# Changing a nanobody against a four-helix bundle copper-binding protein

The target is a four-helix bundle copper-binding protein from Priestia.

Target sequence: MTKQECLKALRQCLAACNTCYTECLKEKDINHMRECIKTDRQCAMIVSLTMKTIELEGSFVKETCELCAMVCDQCAKECEKHDPPHCKECAQACKVCAAACRELVA

Starting nanobody, numbered sequentially along the chain: QVQLQESGGGLVQAGGSLRLSCAASAAGLEIGRMGWYRQAPGKERAAAAAAYINGVTYAADSVKGRFTISRDNAKNTVYLQMNSLKPEDTAVYYCAASLLVKPPLKYWGQGTQVTVSS

In silico complex, binder last:
Amino acid sequence: MTKQECLKALRQCLAACNTCYTECLKEKDINHMRECIKTDRQCAMIVSLTMKTIELEGSFVKETCELCAMVCDQCAKECEKHDPPHCKECAQACKVCAAACRELVA
Amino acid sequence: QVQLQESGGGLVQAGGSLRLSCAASAAGLEIGRMGWYRQAPGKERAAAAAAYINGVTYAADSVKGRFTISRDNAKNTVYLQMNSLKPEDTAVYYCAASLLVKPPLKYWGQGTQVTVSS
Repeated sequence: MTKQECLKALRQCLAACNTCYTECLKEKDINHMRECIKTDRQCAMIVSLTMKTIELEGSFVKETCELCAMVCDQCAKECEKHDPPHCKECAQACKVCAAACRELVA
Repeated sequence: QVQLQESGGGLVQAGGSLRLSCAASAAGLEIGRMGWYRQAPGKERAAAAAAYINGVTYAADSVKGRFTISRDNAKNTVYLQMNSLKPEDTAVYYCAASLLVKPPLKYWGQGTQVTVSS
């Protein structure tokens, strides 16, 4: 796994989390989506931090990638509970991202 | 268990084309990444192209614009269309598949020779 390949997975995950967040706010039963909305936002923040850390070749790339993988797993698990396509797409993007982060720092 | 079946290698003249395919058998397991690594004589194995289950693709800079990867998730099959081949593309091409499990498990094919003559 190269840095450029991992960054591509992170960018797709960030986009999927932001889309899922925005689309969940449009759902008729927004209360049903509260936890999904929260995890989408948390995941987007950590994915963005991880991308910047990798691009800067900064300290703690391994620790940041490990955290990102755990947060993406959590987000995927929450999004899988829901039927809308943006939730399913986010879950899949988060699973791919978590695997990429783990492989990069393995 | 994942088994990978590669096909499509061979000998071709510079400027020519080849199409590789790799079919994976994975009993109920999700394959997150499928693609090819290549190992040229005297060099280390390096990623050439990859396709992810969510539709993301990757290609190394050395093959961008010439190689196109595609993936059929229903068949667990990935295809590599190699155009405008150069002698420096000569290598053994290994299919690789990574499962969406923790920790990630990676599986390799036996490799297929691609030879590009001048």

All structures and binding effects here are inferred by computation, not observed in experiments.

## Variant 1

Problem: The binder's Tyr58 rests against target Glu5, and its Lys106 forms a salt bridge with target Glu103. Is Y58R/K106D expected to enhance or reduce affinity?

Solution: It is expected to reduce it. No reliable binding pose emerges. Asp106 may repel Glu103, but the two changes cannot be judged separately.

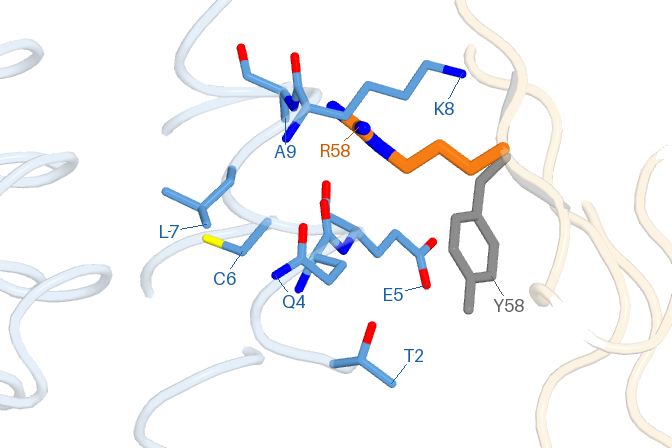
Y58R laid onto the earlier pose, with the old side chain gray, the new one orange, and target residues, including Glu5 and Lys8, blue. The close-ups each come from a single predicted structure, whose polar contacts are dashed; the text follows the consensus of the predictions, so the two can differ.

## Variant 2

Problem: The binder's Leu100 touches target Lys95. True or false: L100I strengthens predicted binding.

Solution: False; predicted binding weakens. The complex cannot be modelled with confidence. Isoleucine branches closer to the backbone, which may fit this CDR3 position poorly.

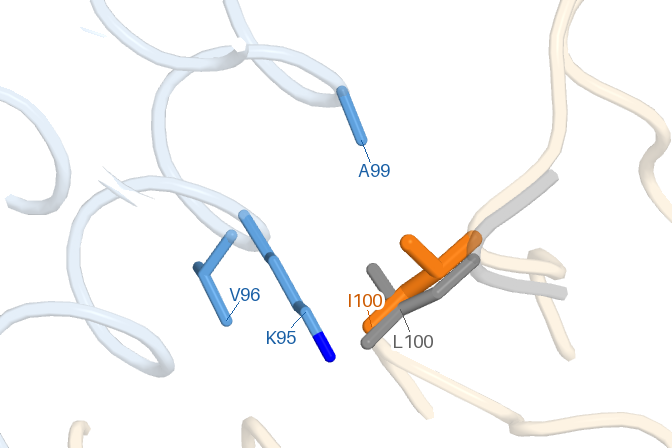
L100I with target Lys95, Val96 and Ala99.

## Variant 3

Problem: The binder's Tyr58 lies against target Glu5. Is the Y58V variant predicted to bind more tightly or more loosely than the current lead?

Solution: More loosely, by prediction. Its placement is uncertain, but valine probably cannot cover the surface that the ring does.

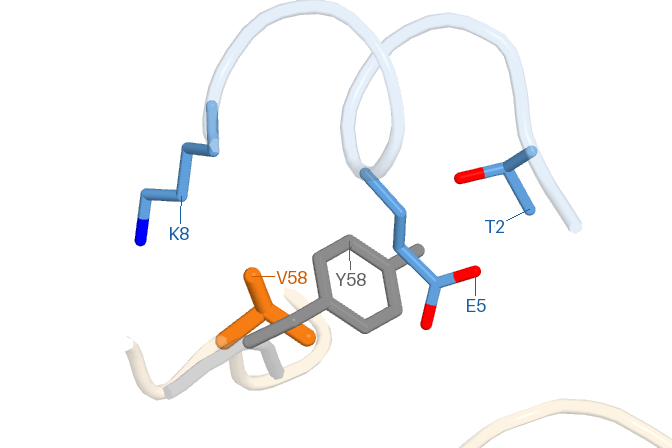
Y58V with target Thr2, Glu5 and Lys8.

## Variant 4

Problem: The binder's Asn54 contacts target Gln92. Is N54L expected to raise or lower affinity?

Solution: It is expected to lower it. There is no dependable structure to inspect, though leucine may suit this partly polar patch poorly.

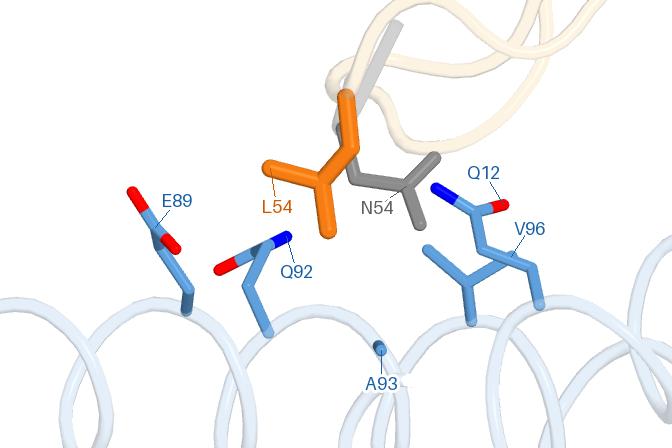
N54L with target Gln12, Gln92 and Val96.

## Variant 5

Problem: The binder's Val56, in CDR2, sits against target Lys8 and Gln12. True or false: V56I strengthens predicted binding.

Solution: True, predicted binding improves, and this becomes the current lead. Ile56 keeps both contacts and reaches target Ala9, suggesting that its extra carbon fills a small gap.

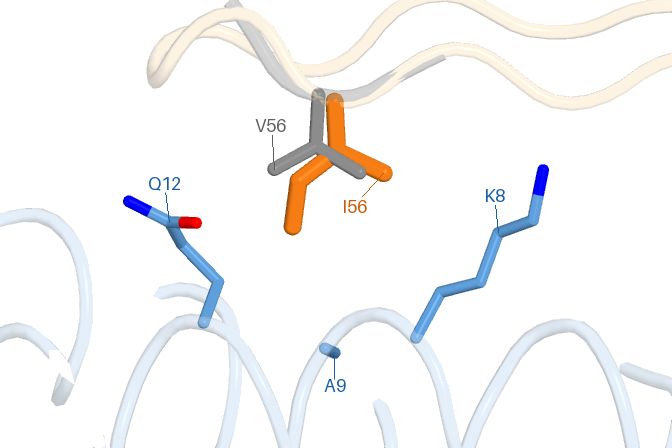
V56I with target Lys8, Ala9 and Gln12.

## Variant 6

Problem: The binder's Lys102 forms a salt bridge with target Asp73 and touches the target's like-charged Arg102. Does K102D tighten or loosen modelled binding?

Solution: It loosens modelled binding. No trustworthy pose results. Aspartate might attract Arg102, but losing the bridge and repelling Asp73 probably costs more.

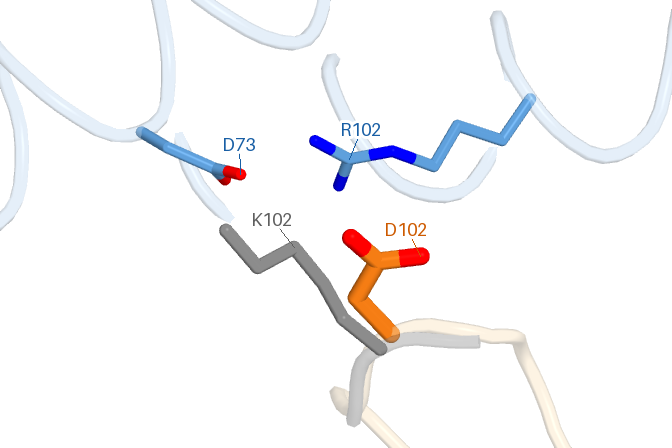
K102D with target Asp73 and Arg102.

## Variant 7

Problem: The binder's Tyr52, in CDR2, touches target Glu5 and Val96 and hydrogen-bonds to Glu5. Is Y52F expected to enhance or reduce affinity?

Solution: It is expected to enhance it greatly, and the change is kept. Phe52 loses the hydrogen bond but still touches both residues and adds target Met1. The binder's Arg33 gains packing against Met1 and Glu5 and a salt bridge to target Glu103. Removing the hydroxyl may let this region settle more snugly.

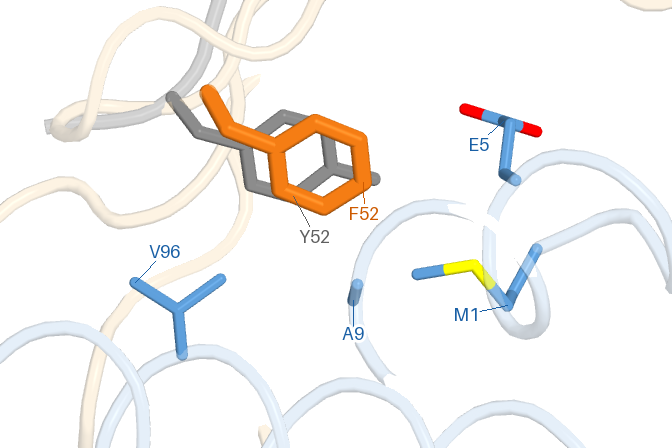
Y52F with target Met1, Glu5 and Val96.

## Variant 8

Problem: In the current lead, now V56I/Y52F, Lys102 still pairs with target Asp73 beside target Arg102. True or false: K102D strengthens predicted binding here.

Solution: False; predicted binding gets much weaker. The binder finds no convincing position, and the bridge to Asp73 apparently still matters.

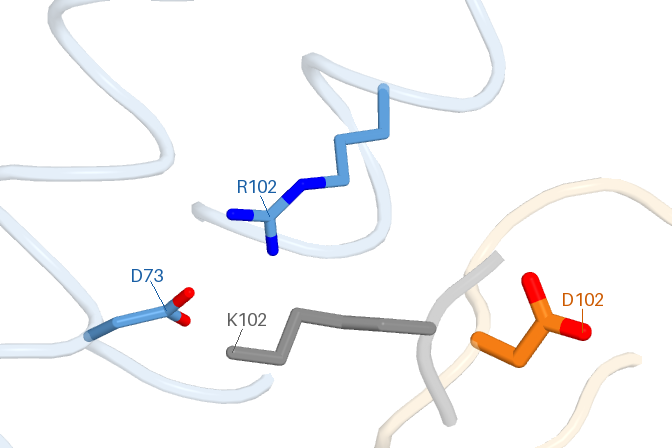
K102D laid onto the earlier pose, with target Asp73 and Arg102.

## Variant 9

Problem: The binder's Asn54 touches target Gln92 and Val96, while its Ser98 hydrogen-bonds to target Glu103. Is N54D/S98D predicted to bind more tightly or more loosely than the current lead?

Solution: Far more loosely, by prediction. The pose is unresolved. Asp98 may repel Glu103, and a charge beside Val96 may be costly, but neither change is tested alone.

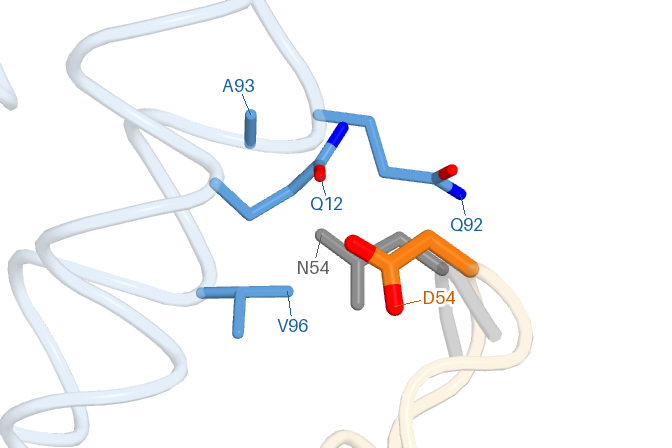
N54D laid onto the earlier pose, with target Gln12, Gln92 and Val96.

## Variant 10

Problem: The binder's Ile56 nestles against target Lys8, Ala9 and Gln12. Is I56Y expected to raise or lower affinity?

Solution: It is expected to lower it sharply. Tyr56 retains only Gln12. The binder's Phe52 trades target Met1 and Glu5 for Ala9, and its Arg33 stops packing against Glu5, although its Tyr37 gains a hydrogen bond there. The ring seems too bulky, displacing its neighbours.

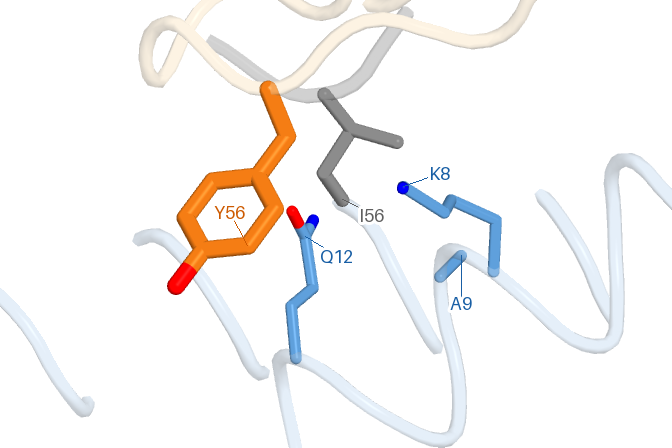
I56Y with target Lys8, Ala9 and Gln12.

## Variant 11

Problem: The binder's Ser98, in CDR3, hydrogen-bonds to target Glu103. True or false: S98R strengthens predicted binding.

Solution: False; predicted binding is far weaker. Arg98 does form a salt bridge with Glu103, but the binder's Pro104 loses target Arg102 and Glu103, and its Arg33 loses packing against target Glu5. Accommodating the long side chain probably costs more than the charge pair returns.

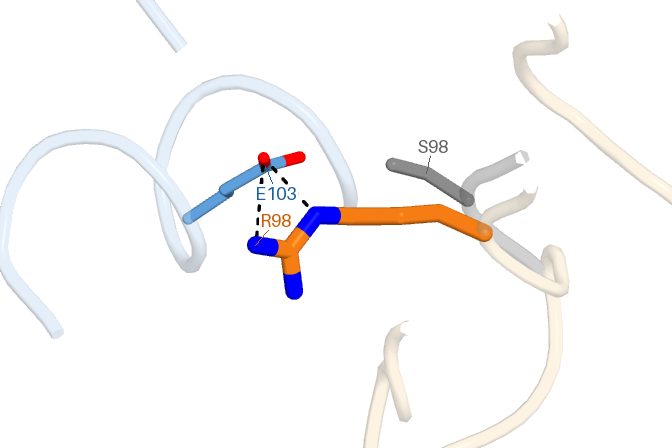
S98R with target Glu103.

## Variant 12

Problem: In CDR2, the binder's Ala50 only grazes target Glu5, and its Asn54 contacts target Gln92 and Val96. Does A50S/N54T tighten or loosen modelled binding?

Solution: It tightens modelled binding, and both changes join the current lead. Ser50 hydrogen-bonds to Glu5. Thr54 keeps the old contacts and adds backbone and side-chain hydrogen bonds to target Gln12, while the binder's Ile53 leaves Gln92. The new bonds plausibly explain the gain, though each change's share is unknown.

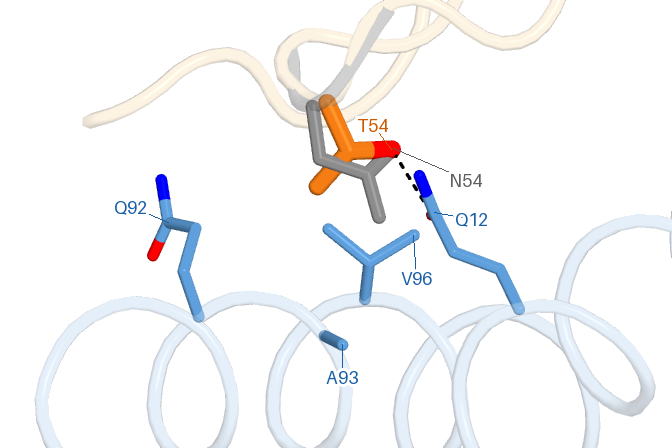
N54T with target Gln12, Gln92 and Val96.

## Variant 13

Problem: The binder's Phe52 touches target Met1, Glu5 and Val96, and its Tyr58 lies along target Gln4, Glu5 and Lys8. Is F52V/Y58N expected to enhance or reduce affinity?

Solution: It is expected to reduce it greatly. Val52 reaches only Val96, while Asn58 touches Glu5 and hydrogen-bonds to Lys8. The binder's Arg33 loses Met1 and Glu5. Its Glu30 regains a salt bridge to target Lys95 and its Ile53 returns to target Gln92, apparently too little to offset removing both rings.

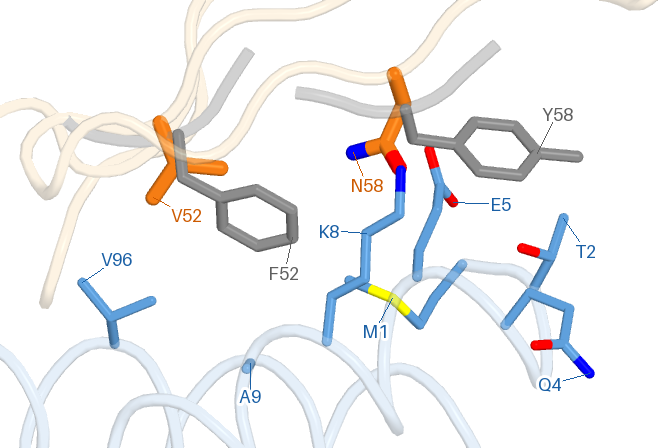
F52V/Y58N with target Met1, Gln4, Glu5, Lys8 and Val96.

## Variant 14

Problem: The current lead retains the hydrogen bond from its Ser98 to target Glu103. True or false: S98W strengthens predicted binding.

Solution: False; predicted binding weakens. Trp98 leans on Glu103 without that bond, and the binder's Lys106 loses its bridge to Glu103. The binder's Pro104 swaps target Arg102 for Ala99, and its Ile53 regains target Gln92. Bulk here probably disrupts the polar contacts around Glu103.

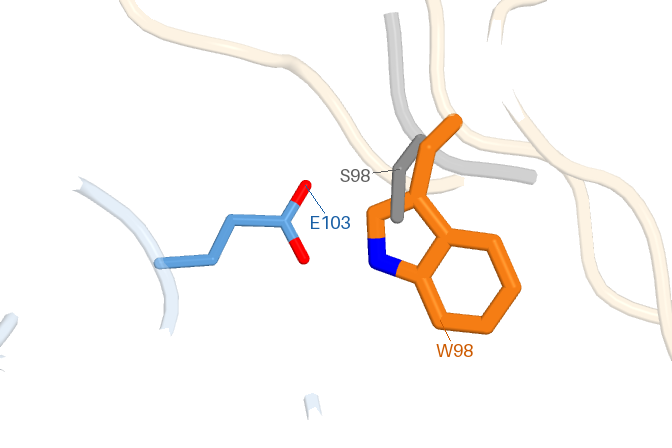
S98W with target Glu103.

## Variant 15

Problem: The binder's Lys102 bridges to target Asp73 and rests against target Arg102. Is K102W predicted to bind more tightly or more loosely than the current lead?

Solution: Much more loosely, by prediction. Trp102 touches Arg102 without charge repulsion but loses Asp73, again suggesting that the salt bridge is worth the nearby like charge.

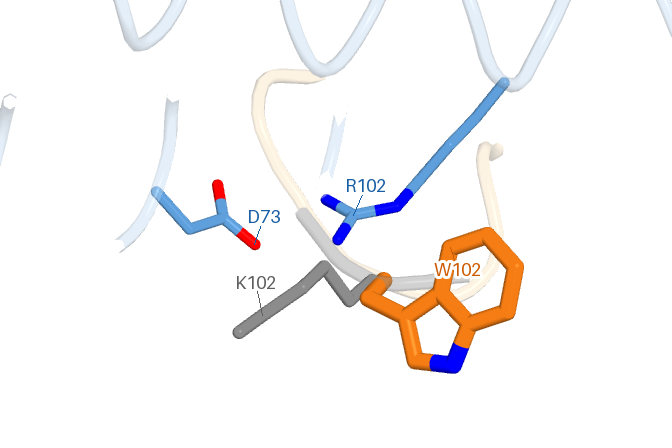
K102W with target Asp73 and Arg102.

## Variant 16

Problem: The binder's Phe52 spans target Met1, Glu5 and Val96. Is F52V alone expected to raise or lower affinity?

Solution: It is expected to lower it steeply, even with the binder's Tyr58 intact. No credible complex emerges. Valine is probably too short to span these residues.

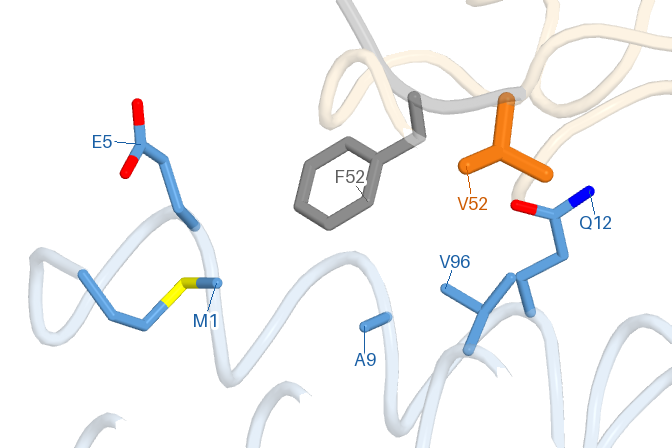
F52V with target Met1, Glu5 and Val96.

## Variant 17

Problem: The binder's Glu30, in CDR1, just brushes target Gln92 and Lys95, and its Leu100 now touches target Val96. True or false: E30Y/L100I strengthens predicted binding.

Solution: False; predicted binding is far weaker. The pose is too uncertain for contacts to explain why. L100I is unfavourable alone in the starting design and may contribute, while the effect of E30Y is unknown.

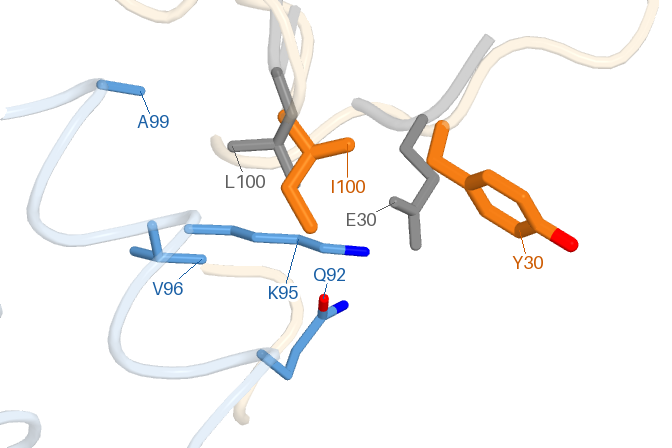
E30Y/L100I laid onto the earlier pose, with target Gln92, Lys95 and Val96.

## What this target wants from a binder

The best design is variant 12, carrying A50S/Y52F/N54T/V56I. It is predicted to bind far better than the start, with a confidently modelled interface.

Final sequence: QVQLQESGGGLVQAGGSLRLSCAASAAGLEIGRMGWYRQAPGKERAAAASAFITGITYAADSVKGRFTISRDNAKNTVYLQMNSLKPEDTAVYYCAASLLVKPPLKYWGQGTQVTVSS

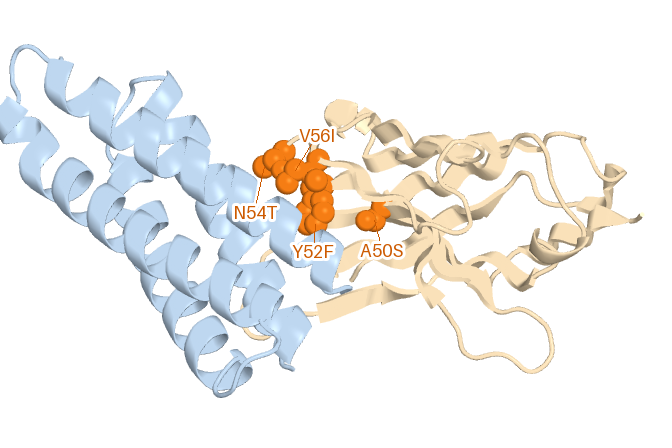
The final complex, with the target pale blue, the binder pale orange and the changed side chains as orange spheres.

In the binder's CDR2, the predictions favour phenylalanine at 52, spanning target Met1, Glu5 and Val96, and isoleucine at 56 and tyrosine at 58 along the helix bearing target Lys8. As a pair, small hydroxyl residues at 50 and 54 suit target Glu5 and Gln12.

Elsewhere, they favour keeping the binder's positive charges opposite the target's acids: Arg33 with Glu5 and Glu103, Lys102 with Asp73, and Lys106 with Glu103. Serine at binder position 98 and leucine at 100 fare better than the replacements tried.

On the binder, the predictions argue against shrinking the rings at 52 and 58, placing leucine at 54 or tyrosine at 56, removing the positive charge at 102, or enlarging 98, even when that adds a salt bridge.